The target is a DksA C4-type domain-containing protein from Pseudomonadota. Its binding site spans a set of strands and loops together with helical surfaces, and it presents a mix of aromatic, aliphatic and basic side chains. All structures and outcomes described here are computed predictions, and none has been tested in the laboratory.

Target sequence: MSPELDALLCQRYPKIFADRHTSIRTSCMAWGFSCDDGWFEVVDAICARLQHMTDNDGASQVVASQVKEKFGSLQFYVQRATKEQFDEIQRIAGRSNRICEVCGASGSRVVAGGWQQVRCAEHTPEGALSLSEYLAKRKAAYAELDKPEQRGEA

Starting binder sequence: QAYDYYAFQFRLNNFKSHLNELNQHRDLFPDSSKKELDSFQSEASSFESRFSSASSSSSSEDELEDEFDELIKELDKSFDDFERFFRSLGQ

In silico complex, binder last:
Amino acid sequence: MSPELDALLCQRYPKIFADRHTSIRTSCMAWGFSCDDGWFEVVDAICARLQHMTDNDGASQVVASQVKEKFGSLQFYVQRATKEQFDEIQRIAGRSNRICEVCGASGSRVVAGGWQQVRCAEHTPEGALSLSEYLAKRKAAYAELDKPEQRGEA
Amino acid sequence: QAYDYYAFQFRLNNFKSHLNELNQHRDLFPDSSKKELDSFQSEASSFESRFSSASSSSSSEDELEDEFDELIKELDKSFDDFERFFRSLGQ
């Protein structure tokens, strides 16, 4: 995430991101936001909801331990939370599955270089495949190797 | 509830969600790779069972937190192994 949006999130939610400037040996949050700018609004929505629950609904203060992309989805990890707080994180983070990580436009899940990611048409890497295309390519390669004439050569 | 109880459950739900998505495309897996997919689903079921056993234990809150910290590390490793498996399908 860009330094400007990183700083904006930490300024808006200093209690949630209390560990942002600690040692990387004590918190993964010290690495910053390991996702691109297109998910800024999803991260902001998670934080706004969590802080509202703390400020208005008597919920405990959440502290983020790691924010990253993993397998094409936003992961927002926290040190402590109630079940209700975790359910809200999961619900809102799910928006990342349809939002381009690069720019925030509507996106689709694609596979490029064996990596799942969510991209709009403009930011889809050349040669990217849908999940079904990626899996079908592997299956076809295995079917070719299992042909009787190829096994009969041994 | 112990801090790591819900942190573990959140991670497990994320892992299971991705496994379920791939399993919806099971027909597209090579036969040799279906066993590996099943192995990851068995790992997820094992994590579910260990979570249930730990959460029903009479252990102290401190002992449960230590146990769930270790489960989180194992789960994160299983998810990393799953990502490597997924990349290997394209090779």

The binder is a helical miniprotein of 91 residues. Its first helix runs from target R80 and F86 to target L131 and L135, while its third helix meets target K70, F71 and Y134. Each variant is made from the running best, initially the starting design, and compared with it.

N13S/E83G is predicted to diminish binding. Binder position 13, in the first helix, only grazes target Q90 with either side chain. In the third helix, E83 forms a salt bridge with target K70 and a hydrogen bond to the backbone of target F71, and glycine gives up both. That loss, with glycine's low helix propensity, is the likelier cause.

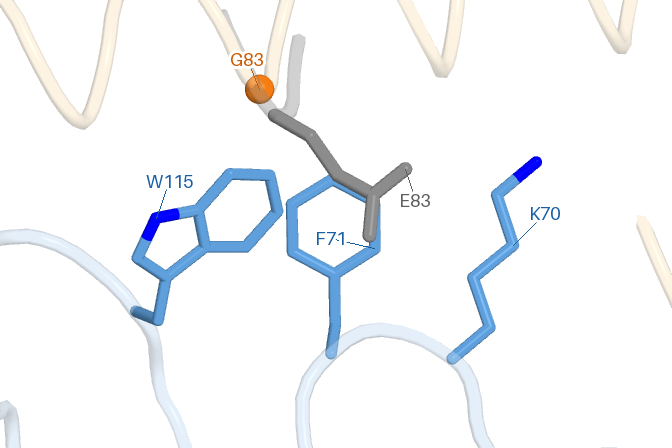
E83G near target K70, F71 and W115, with the old side chain in gray, the new one in orange and target residues in blue. Here and below, any dashes link polar atoms that lie close in one sampled model; only those that persist from model to model count as bonds in the text.

Y6W/H18I/F86N is computed to be strongly unfavorable. No reliable bound arrangement emerges, so only the old contacts offer clues. Binder Y6 lies against target K83 and F86, binder H18 hydrogen-bonds to target S73, and binder F86 sits among target F71, V111, L131 and Y134. A small, polar asparagine should suit that hydrophobic pocket poorly, although any of the mutations may contribute.

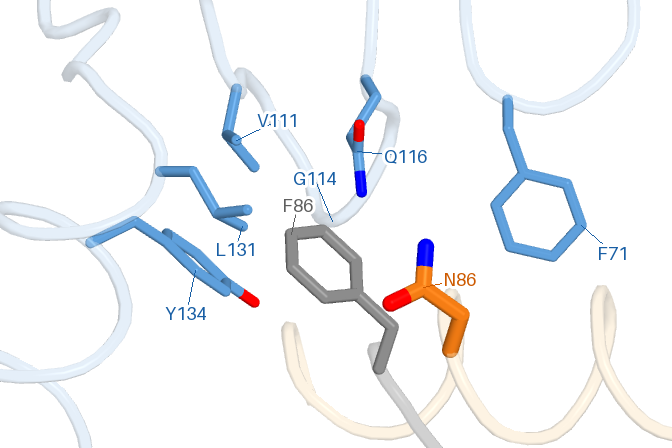
Binder F86N among target F71, V111, L131 and Y134.

S32Y/F82Y leaves predicted binding essentially unchanged and is not kept. Tyrosine at binder position 32, in the second helix, rests against target Y142, which serine hardly reaches. Binder Y82 contacts target F71 as the phenylalanine does. Elsewhere the first helix gains some packing but loses hydrogen bonds to target Q75 and S73, so the changes may cancel.

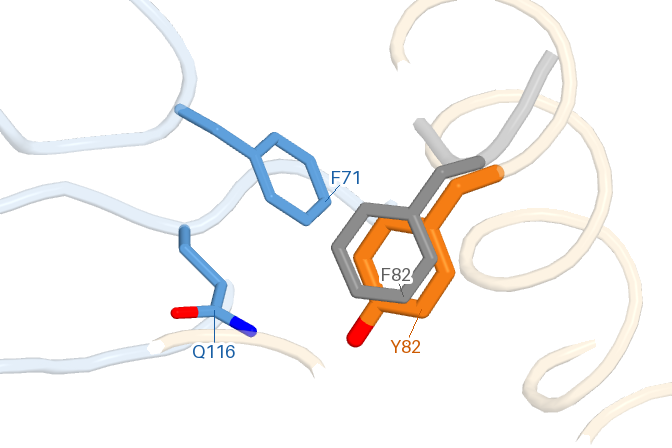
F82Y beside target F71 and Q116.

L22K/F79Y/L89M is predicted to diminish binding sharply, and the binder cannot be placed with confidence. In the running best, L22 touches target L131, F79 lies against target K70 and F71, and L89 meets target Y134 and R138. A lysine charge beside the target's leucine is one plausible cause, but its effect cannot be separated from the others.

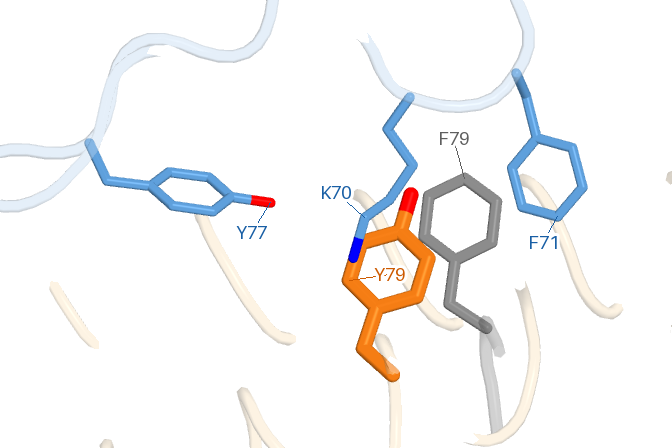
F79Y with target K70, F71 and Y77.

For Y6E/G90M, the computed effect is about neutral, and the starting design stays in place. Binder E6 retains the contacts with target K83 and F86. Near the binder's C terminus, M90 adds packing against target G114, L131, Y134 and L135, while binder F86 loses touch with target V111 and G114. The methionine may therefore redistribute packing more than improve it.

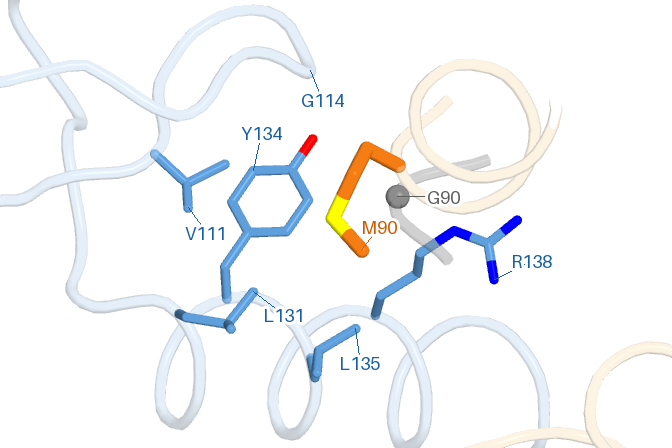
G90M amid target G114, L131, Y134 and L135.

F79Y/G90D is predicted to boost binding and becomes the running best. Binder Y79 keeps the contacts with target K70 and F71. D90 preserves the backbone hydrogen bond to target Y134, adds one through its side chain and touches target G114. Nearby, the backbones of binder S88 and L89 gain hydrogen bonds to target Y142 and R138, though binder F86 loses its own to target Y134. Better polar anchoring of the helix end may explain the gain, but neither mutation is tested alone.

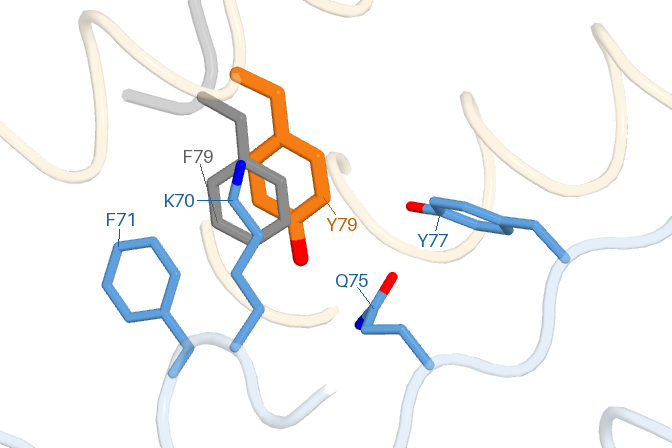
F79Y with target K70, F71, Q75 and Y77.

F10K/L89M is computed to be highly unfavorable. Binder F10, in the first helix, covers a largely hydrophobic patch formed by target Y77, F86, I89 and Q90. Lysine forms a salt bridge with target D87 but leaves target Y77 and I89, and the ion pair apparently cannot replace the ring's packing. Binder M89 keeps the backbone hydrogen bond to target R138, although it may also carry a cost.

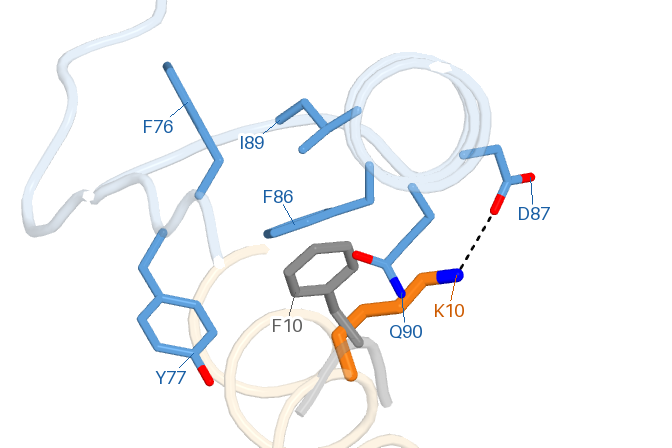
F10K near target Y77, F86, D87, I89 and Q90.

R11K/F82L/R87Q makes little difference to predicted binding and is not carried forward. Binder K11 still lies against target Y77, and L82 still meets target F71, suggesting that position 82 does not need an aromatic ring. Binder Q87 gives up the arginine's contact with target W115. Added packing elsewhere, including binder L22 against target L131, may offset that loss.

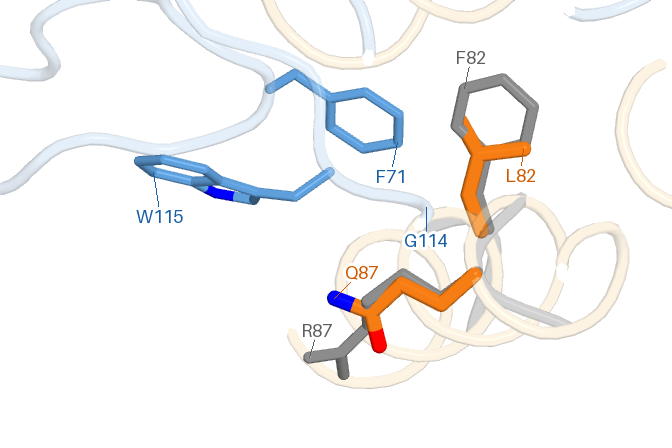
R87Q and F82L with target F71, G114 and W115.

With Y6L/A7R/F86Y, binding is predicted to diminish greatly, and no dependable model of the complex results. Binder Y6 and A7 both contact target F86 in the running best, where a bulky, charged arginine may fit badly. On the third helix, F86Y would introduce a hydroxyl into the pocket lined by target F71, V111 and L131, which is costly if it finds no hydrogen-bond partner.

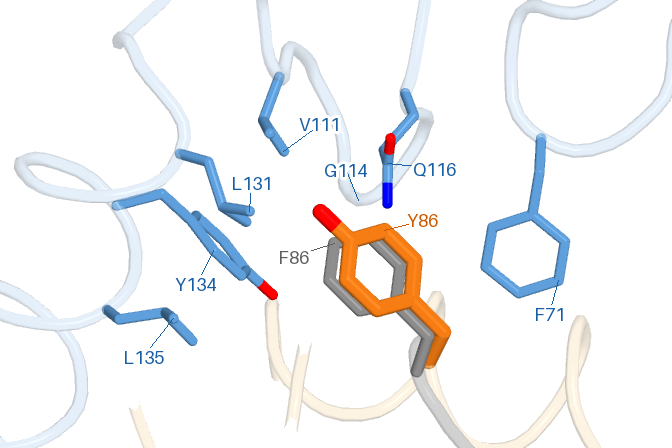
Binder F86Y among target F71, V111, Q116, L131 and Y134.

F29Y/E65K is computed to be unfavorable. Binder position 29, in the loop after the first helix, contacts target L135 with either ring. Binder E65 is only in marginal contact with target R80, and K65 has no stable partner. Reversing the charge near an arginine could remove a weak attraction, and binder H18 also loses its hydrogen bond to target S73, but the contacts give no firm explanation.

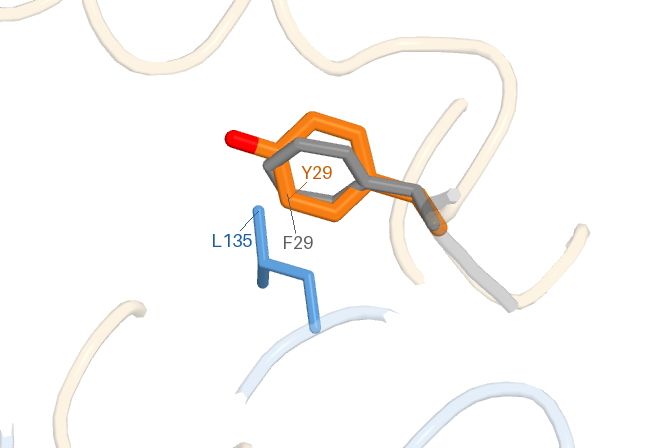
F29Y beside target L135.

L89F/D90S is predicted to diminish binding. Binder F89 lies against target Y134, R138 and Y142 but lacks the leucine's backbone hydrogen bond to target R138. Binder S90 holds none of the aspartate's contacts with target G114 and Y134, and the bond from binder S88 to target Y142 disappears. The added aromatic surface seems not to repay the loss of this polar network.

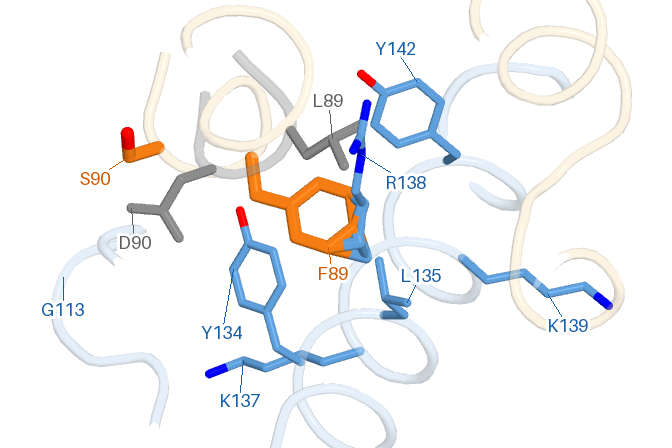
L89F and D90S near target Y134, R138 and Y142.

D27Y/D80V/F86Y is computed to be very unfavorable, leaving the binder's placement uncertain. In the running best, the backbone of D27 hydrogen-bonds to target K139, and D80 forms a salt bridge with target K70 that valine cannot make. F86Y again accompanies a large drop, which suggests that the pocket prefers phenylalanine, although the mutation is never isolated.

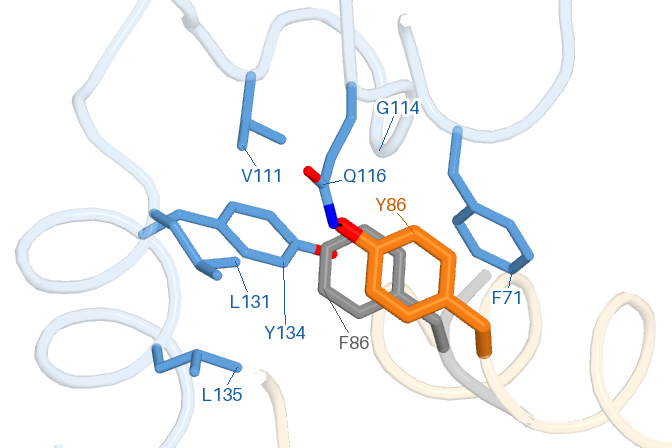
Binder F86Y with target F71, V111, G114, L131 and Y134.

For A7I/F10M/L28Q, the computed result is unfavorable. Binder I7 contacts target Q79 instead of target F86, M10 reaches the same patch as the phenylalanine, and Q28 adds hydrogen bonds to target S132 while staying against target L135. These contacts do not explain the decline. One possibility is that flexible methionine fills the patch less well than a rigid ring.

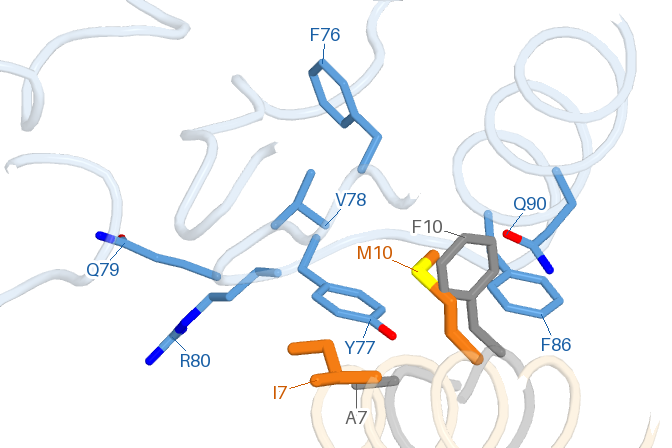
F10M and A7I near target Y77, Q79, F86 and Q90.

F10K/Y79F/R87Y is predicted to diminish binding substantially. Binder F79 remains against target K70 and F71, and Y87 against target W115. K10 again pairs with target D87 and here hydrogen-bonds to target Q90, but it loses the packing with target Y77, F86 and I89. A second large drop with different accompanying mutations strengthens the inference that lysine is a poor match for this patch.

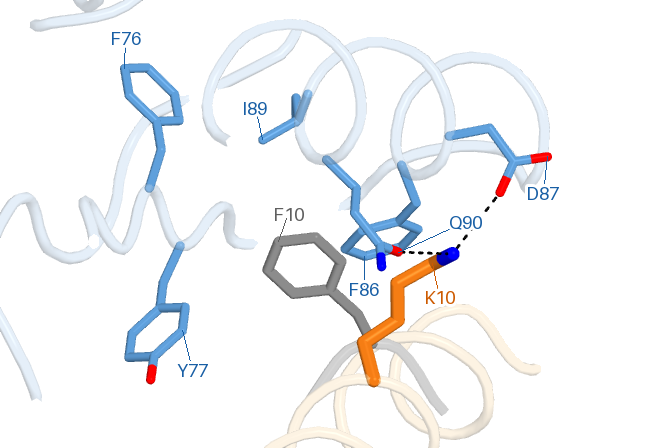
F10K with target Y77, F86, D87, I89 and Q90.

D80S/L89I is computed to be strongly unfavorable. Serine at binder position 80 loses the salt bridge and scarcely reaches target K70. Binder I89 keeps the backbone hydrogen bond to target R138, but its neighbor S88 loses the one to target Y142. The missing ion pair may be responsible, and the β-branched isoleucine may also disturb the end of the helix.

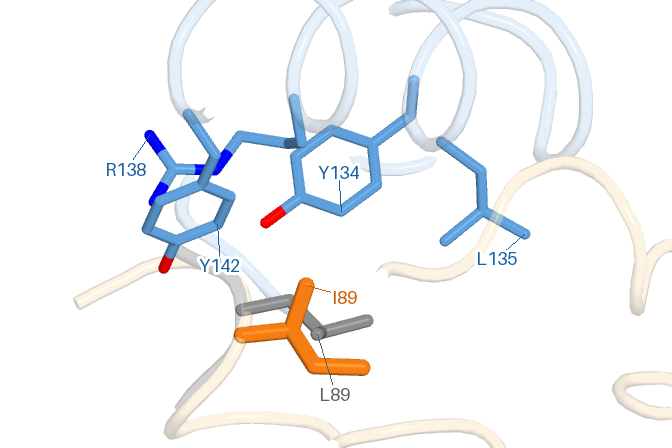
Binder L89I near target Y134, L135, R138 and Y142.

F10Y/R26Y/F82L is computed to be favorable and becomes the running best. Binder Y10 keeps an aromatic ring against target Y77, F86, I89 and Q90, and L82 stays on target F71. Binder position 26 has no lasting contact before or after. Elsewhere, binder E21 gains a hydrogen bond to target Q116, and binder Y3 and L22 gain packing with target A81 and L131. The benefit may come from a subtly better overall fit and cannot be assigned to one mutation.

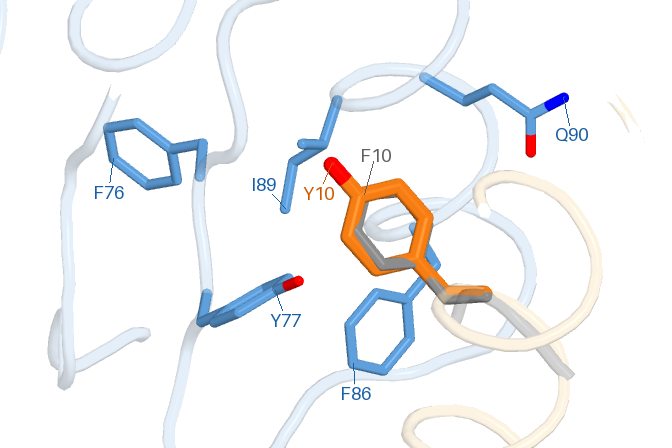
F10Y among target Y77, F86, I89 and Q90.

The best design overall carries F10Y/R26Y/F79Y/F82L/G90D, which together are predicted to boost binding greatly over the starting design.

Final binder sequence: QAYDYYAFQYRLNNFKSHLNELNQHYDLFPDSSKKELDSFQSEASSFESRFSSASSSSSSEDELEDEFDELIKELDKSYDDLERFFRSLDQ

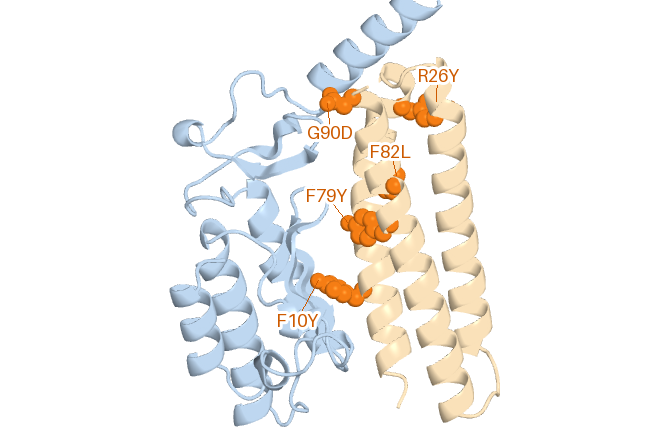
The whole final complex, with the target in pale blue, the binder in pale orange and the side chains that differ from the start as orange spheres.

The predictions favor a binder with an aromatic anchor on each of its two contacting helices. Binder position 10 suits tyrosine or phenylalanine against target Y77, F86 and I89, and binder position 86 suits phenylalanine in the pocket of target F71, V111, L131 and Y134. Around target F71, an aromatic residue at binder position 79 and either leucine or a ring at 82 supply further packing, while binder L22 and L28 cover target L131 and L135.

The favored polar contacts are acidic side chains at binder positions 80 and 83, paired with target K70, and aspartate at 90, hydrogen-bonded to target Y134. Leucine is best retained at binder position 89, since every variant that replaces it fares worse. The predictions argue against lysine at binder position 10, added polarity at 86 and removal of either acid facing target K70. Because every variant combines mutations, these preferences remain inferences, best supported where the same pattern recurs with different partners.